The target is a bacterial GIY-YIG domain-containing protein.

Target sequence: MGSGTWYFAVTTESFITYQLIIELDRSAWITVGALGRFRFPAGSYVYTGSAMRAMEARIRRHLSARKKCHWHIDYMLAHPAVRIDQVKRVRTAECRKNQLTKGEIVAPGFGASDCRHGCGSHLKYLGPL

Starting minibinder: MEEQTFTPKEFYESLSVKNVIEYFMEIMAFAVIEYAGDGEKLIKTLERLIREMKKDIKKVLSR

This is the structural model for those sequences.
């Protein structure tokens, strides 16, 4: 059956996508790196991300204190009124899961630098607490 | 199961030895970049990270 020399024994049930359920206790203006400065209303947010390798390490980094911001999400998580309430491991691909996640876009382009699916933002505002 | 939900505490408690090692490997890689021009500080930082990693691994194994 074909000349294939290598097979990935990749299970479709592998977790490579994660979501952070984020609470912002008060409205804040946050500068998100080079993306811009945006008003973030108080309330709940969902951030969708992925890591092909070491997803748990990526999530653990999000949960820990930050000294240097690298990703857009790092700028939000550095704000003192922000906390992560829940973490989700998700089997659906990042952009697909993000598209299925309902909510308002507060910061266009957030977390979407490498997005090739036209998502607009990988951070969704769910409304007030 | 399409998704699994954890509090931060539950997430930390779910981590395996492999997950702990992967985390510290990433942090050490950042330290190499940060302290590339100061080998003495780099060595001290890596020694501290290895000690912290060993502590975390012991917690996982004691469960």
């Amino acid at each position: 059956m074909g000349s294939g020399t290598w097979y990935f024994a990749v299970t479709t049930e592998s977790f490579i996508t994660y979501q952070l359920i984020i609470e912002l206790d008060r409205s804040a203006w946050i500068t998100v790196g080079a993306l811009g400065r945006f008003r973030f209303p108080a309330g709940s947010y969902v951030y969708t991300g992925s890591a092909m390798r070491a997803m748990e390490a990526r999530i653990r980094r999000h949960l820990s204190a930050r000294k240097k911001c690298h990703w857009h999400i790092d700028y939000m998580l550095a704000h003192p009124a922000v906390r992560i309430d829940q973490v989700k491991r998700v089997r659906t691909a990042e952009c697909r899961k993000n598209q299925l996640t309902k909510g308002e876009i507060v910061a266009p382009g957030f977390g979407a630098s490498d997005c090739r699916h036209g998502c607009g933002s990988h951070l969704k505002y769910l409304g007030p607490l | 199961m399409e998704e699994q939900t954890f509090t931060p505490k539950e997430f930390y408690e779910s981590l395996s030895v492999k997950n702990v090692i992967e985390y510290f490997m990433e942090i050490m890689a950042f330290a190499v970049i940060e302290y590339a021009g100061d080998g003495e500080k780099l060595i001290k930082t890596l020694e501290r990270l290895i000690r912290e990693m060993k502590k975390d691994i012991k917690k996982v194994l004691s469960r």

All structures and binding outcomes described here were predicted by computer, not measured.

## Trial 1: Two aromatic residues

F6W in the binder's strand and Y12N in its first helix together reduced predicted binding, so the starting design remained the reference, the best so far. W6 kept the backbone hydrogen bond to target V87 and added packing there, but N12 hardly reached target R60 and L63, which the tyrosine had covered. That loss may have outweighed the gain, though neither substitution was tested alone.

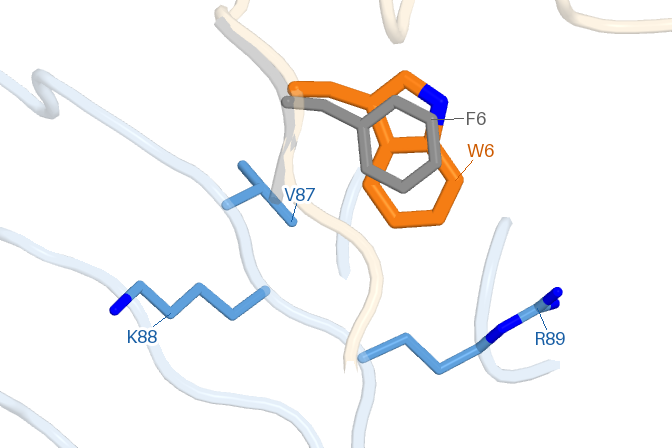
F6W beside target V87, K88 and R89, with the old side chain gray, the new one orange and the target blue. Only one of the repeated predictions is pictured each time, with dashes for its possible hydrogen bonds; the description keeps to bonds found in a majority of the models.

## Trial 2: The strand's threonine

With T5F, the binder ranked far lower. T5 had rested against target Q86 and K88, whereas the variant could not be placed reliably. Threonine suits strands, and a bulky ring may not have fitted here.

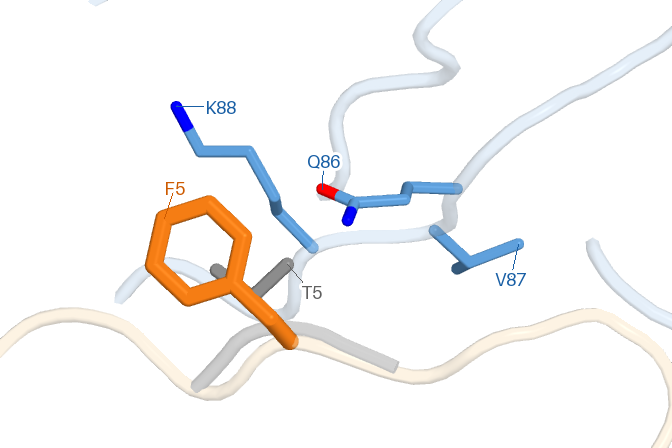
T5F next to target Q86, V87 and K88.

## Trial 3: Amide to acid

N19D, in the second helix, improved predicted binding and was carried forward. Both residues lay against target E56, and aspartate brought a like charge close to it. The contacts did not explain the gain.

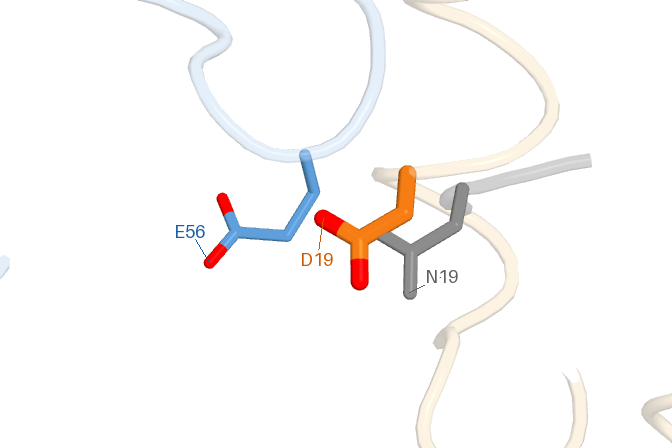
N19D alongside target E56.

## Trial 4: Two glutamates

Combining E2S near the N-terminus with E34D in the second helix was predicted to be strongly deleterious. E2 had shared a backbone hydrogen bond with target R91, while E34 only grazed target K68. No dependable complex emerged, leaving the cause unclear.

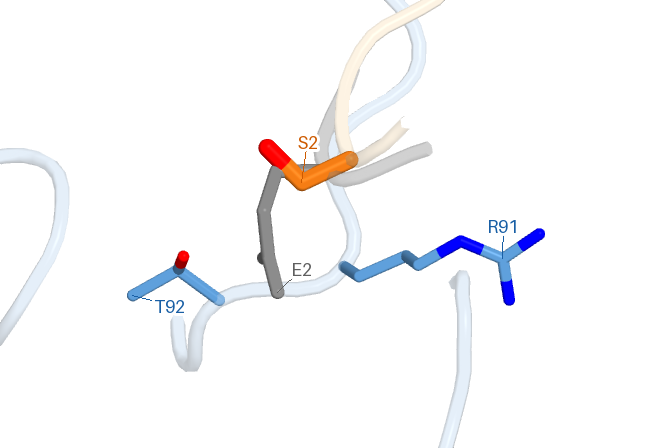
E2S near target R91 and T92.

## Trial 5: N-terminus and first helix

E2V with F11N made the design far less likely to bind, by the model, and left its placement uncertain. Binder F11 had nestled among target E56, I59, R60, L63 and R89. A small polar amide would probably fill that space poorly, although replacing E2, beside target R91, may also have contributed.

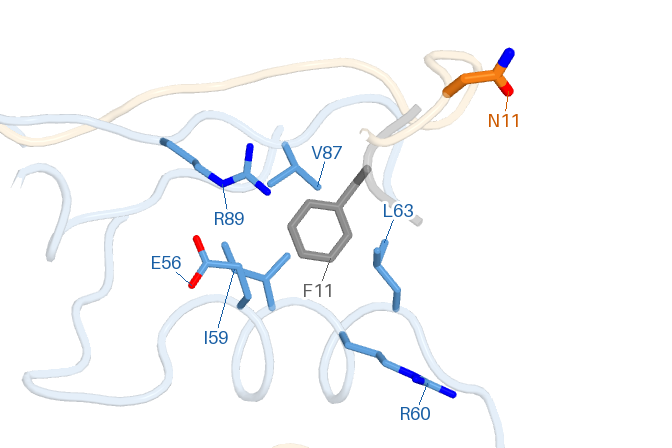
F11N laid onto the earlier design's pose, among target E56, I59, R60, L63, V87 and R89.

## Trial 6: Along the strand

Predicted binding was greatly reduced by Q4E and F6P together. The original residues had paired through their backbones with target R89 and V87; the variant had no reliable docking position. Proline lacks a backbone amide hydrogen and may have broken the pairing, but its effect was not isolated.

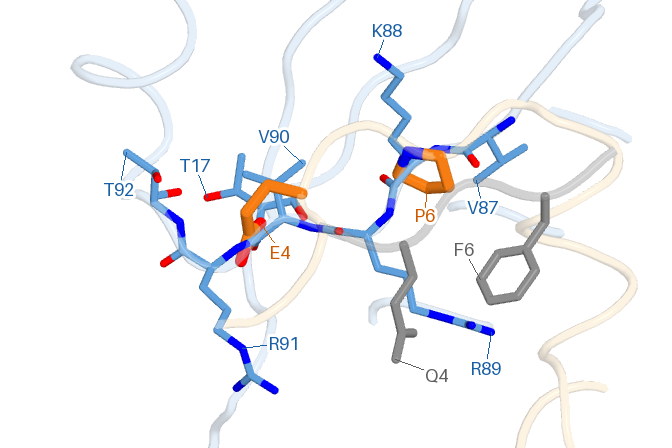
Q4E and F6P laid onto the earlier design's pose, with target T17 and V87 through T92.

## Trial 7: Positions 6 and 19

F6L with D19N ranked higher and became the reference. L6 kept the backbone bond to target V87 but gave up the ring's packing against R89, while N19 removed the like charge near target E56. Because position 19 had reverted, this design differed from the start only by F6L, so leucine earned the credit over the start. The contacts did not show why.

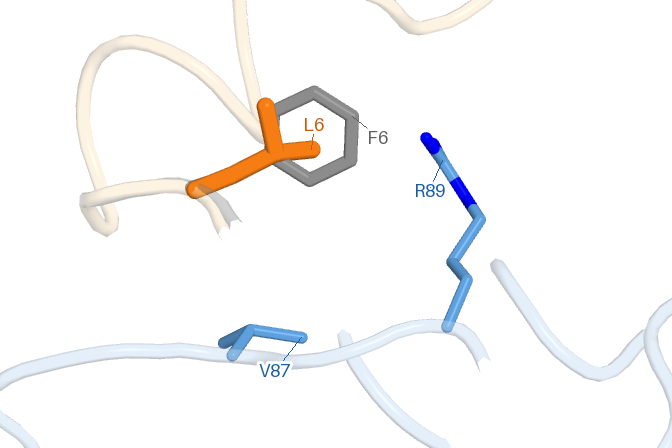
F6L beside target V87 and R89.

## Trial 8: Two valines

The pair L6V and Y23V ranked far lower. V6 preserved the backbone bond to target V87. In the second helix, Y23 had spanned target A57, R60 and R61, but valine did not reach R61. Despite some new packing elsewhere, salt bridges from binder E34 and D56 to target K68 and R60 disappeared. The smaller residue may have changed how the helices settled.

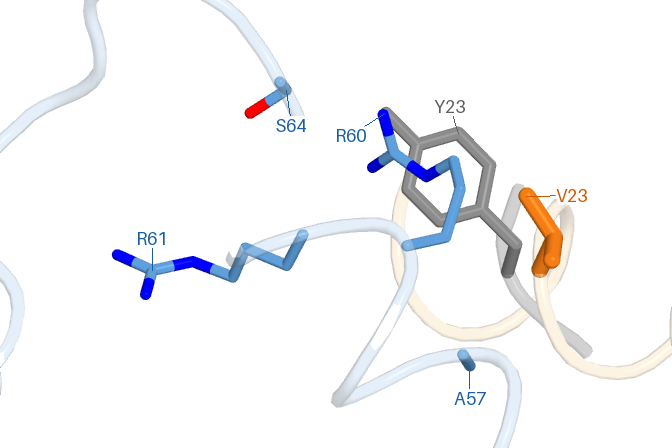
Y23V with target A57, R60, R61 and S64.

## Trial 9: Glutamate to methionine

E26M, in the second helix, was predicted to be beneficial and joined the reference. Glutamate had only skimmed target A57, R58 and W71, whereas methionine packed against A57, R58 and R61. Arginines have hydrocarbon stems beneath their charged tips, which may explain why a flexible, nonpolar side chain suited this patch.

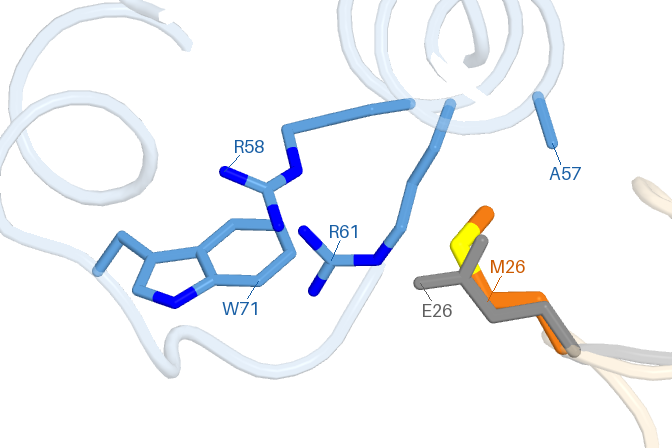
E26M among target A57, R58, R61 and W71.

## Trial 10: Two threonines

T5F and the loop substitution T7R sharply reduced predicted binding. Binder T5 had leaned on target Q86 and K88, and T7 had scarcely met D85. The variant could not be positioned with confidence. Since T5F alone had done the same, this revealed little about T7R.

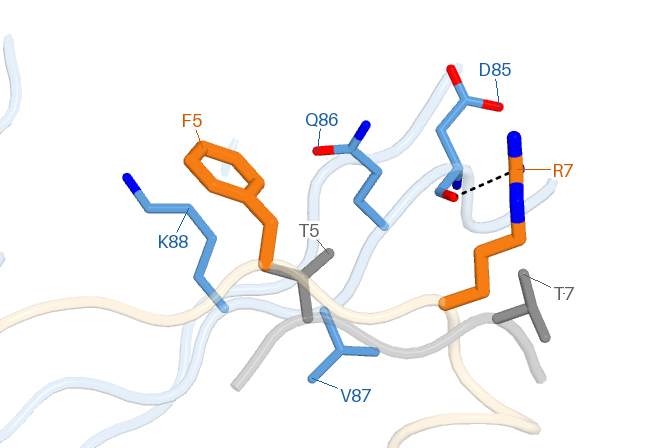
T5F and T7R along target D85 through K88.

## Trial 11: First helix and adjoining loop

By the model, F11I plus L15M was much less likely to bind. The binder shifted: I11 met target T5 and V87 instead of the helical patch around I59 and L63, and M15 lost leucine's contact with target E56. The hydrogen bond from binder S14 to target R89 also vanished. Hydrophobicity alone was apparently not enough at this pair of positions.

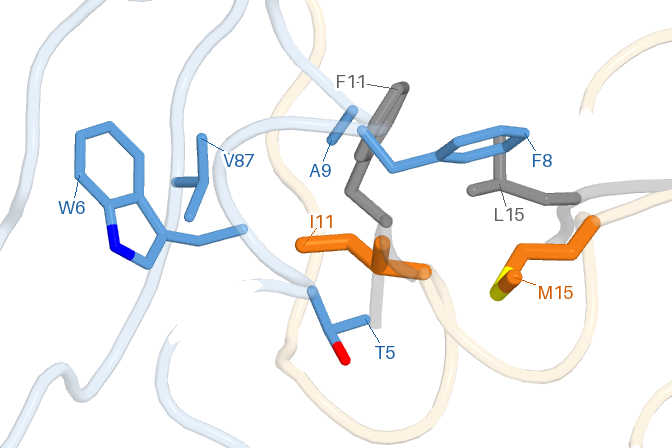
F11I and L15M, with the old binder laid onto the new pose near target T5, W6, F8, A9 and V87.

## Trial 12: Along the second helix

Together, I27M and E34D improved predicted binding, and both were kept. M27 touched target R61, as isoleucine had. D34 stayed against target K68 and added a hydrogen bond to H70, perhaps helped by its shorter reach. Binder F24 and Y35 also gained packing on target R60 and K68, although binder R48 approached the like-charged target R66.

Neither substitution could be credited alone. Still, the result cast suspicion on E2S in trial 4, allowing for the different background.

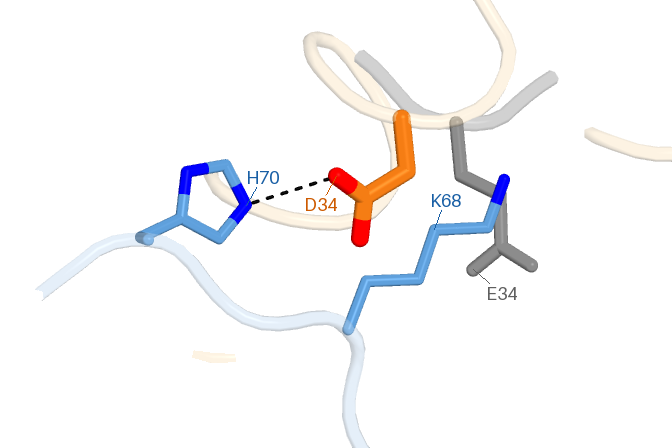
E34D beside target K68 and H70.

## Trial 13: Rings on two helices

The variant carrying Y12F and F24D ranked far lower. F12 retained the tyrosine's contacts with target R60 and L63, while D24 lost the packing on R60 and found no lasting partner. That suggested an acid could not replace the ring, even near arginine, though the missing tyrosine hydroxyl might also have mattered.

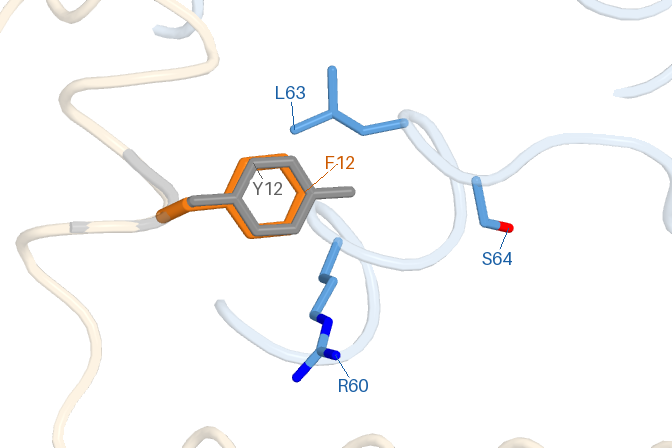
Y12F with target R60, L63 and S64.

## Trial 14: One turn apart

M26V with F30Y left predicted binding essentially unchanged, and the reference stood. V26 surrendered most of methionine's contact with target A57, R58 and R61. Y30 stayed against target R61 and H70, exchanging packing on W71 for a hydrogen bond. The effects may have cancelled, or both may have been small.

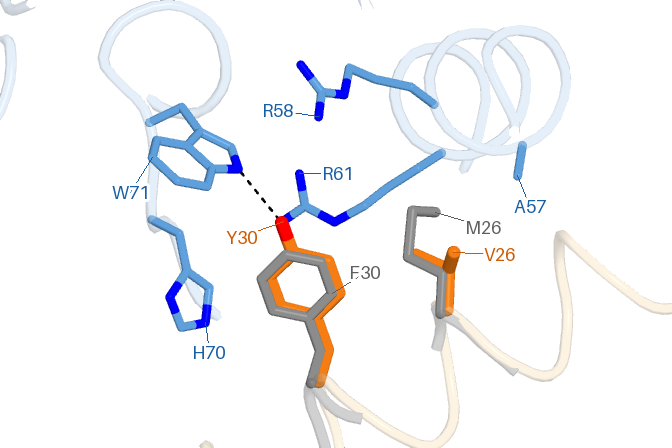
M26V and F30Y among target A57, R58, R61, H70 and W71.

## Trial 15: The strand's glutamine

Q4M was predicted to be roughly neutral and was not kept. Methionine lost glutamine's packing on target F15 and its side-chain hydrogen bond to R89, but the backbone pairing with R89 survived. The backbone seemed to matter more here.

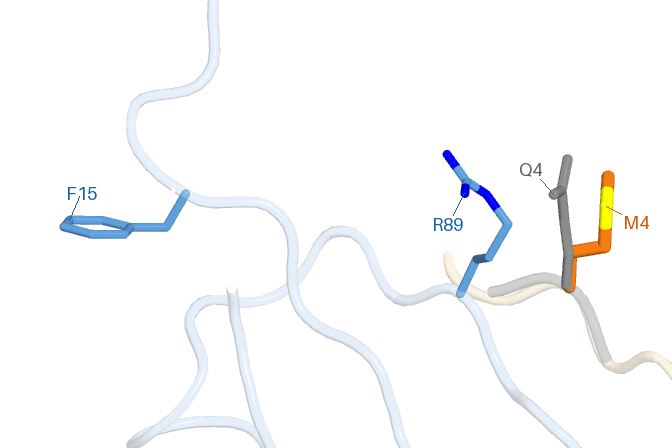
Q4M near target F15 and R89.

## Trial 16: Valine to isoleucine

V20I, in the second helix, ranked about level with the reference and did not replace it. Both side chains merely brushed target R60, so the extra carbon probably had little to act on.

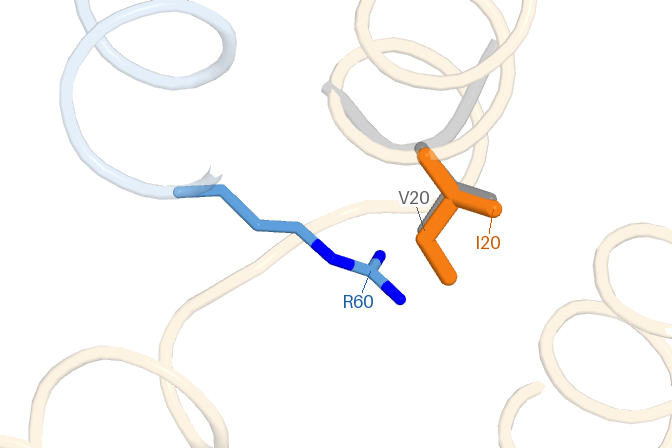
V20I beside target R60.

## Trial 17: Two aspartates

E3D combined with T5D was predicted to be highly deleterious, with no trustworthy bound arrangement. Binder E3 had formed salt bridges to target K88 and K97 and lain against V90, while T5 had contacted Q86 and K88. Aspartate is shorter than glutamate and a poor strand former, so either substitution could have been responsible.

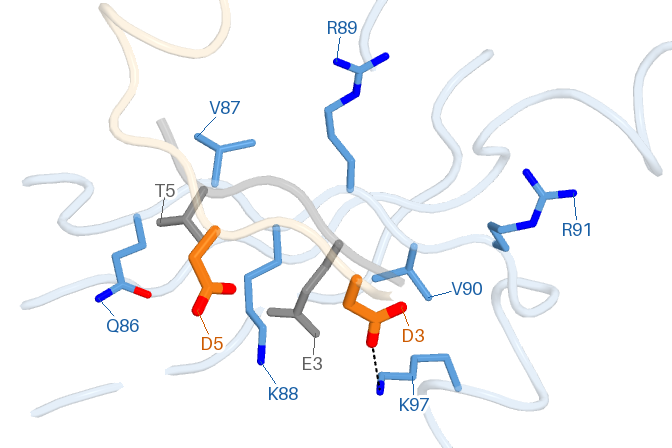
E3D and T5D with target Q86 through R91 and K97.

## What the predictions favor

The best design came from trial 12. It carried F6L, E26M, I27M and E34D, ranked far higher than the start, and had a confidently predicted interface.

Final minibinder: MEEQTLTPKEFYESLSVKNVIEYFMMMMAFAVIDYAGDGEKLIKTLERLIREMKKDIKKVLSR

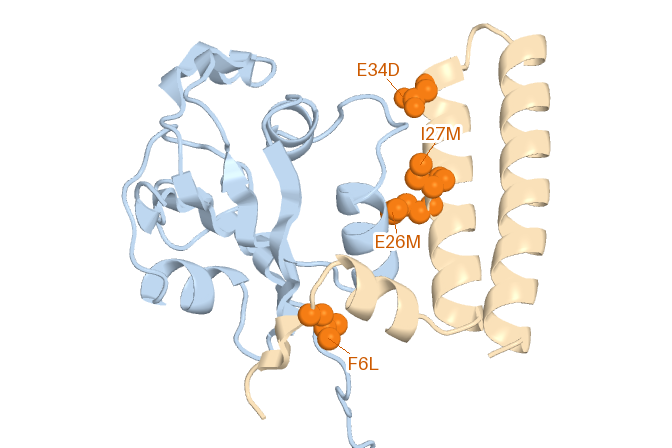
The final complex, with the target pale blue, the binder pale orange and side chains that differ from the start as orange spheres.

The predictions favor a binder whose backbone at positions 2, 4 and 6 pairs with target R91, R89 and V87. Along this stretch, they support glutamate at 2 and 3, threonine at 5 and leucine at 6, with some freedom at 4.

On the helices, they favor aromatic residues at 11, 12, 23 and 24, covering the target surface from E56 to L63. Methionine at 26 suits the neighboring arginines better than glutamate does. Binder M27 and D34, supported only as a pair, and a ring at 30 extend the interface from target R61 to K68, H70 and W71.

The clearest thing to avoid is a bulky ring at binder position 5. Paired substitutions also argue, less directly, against proline or aspartate in the strand, replacing E2, and trading the aromatics at 11, 12, 23 or 24 for smaller aliphatic or polar side chains.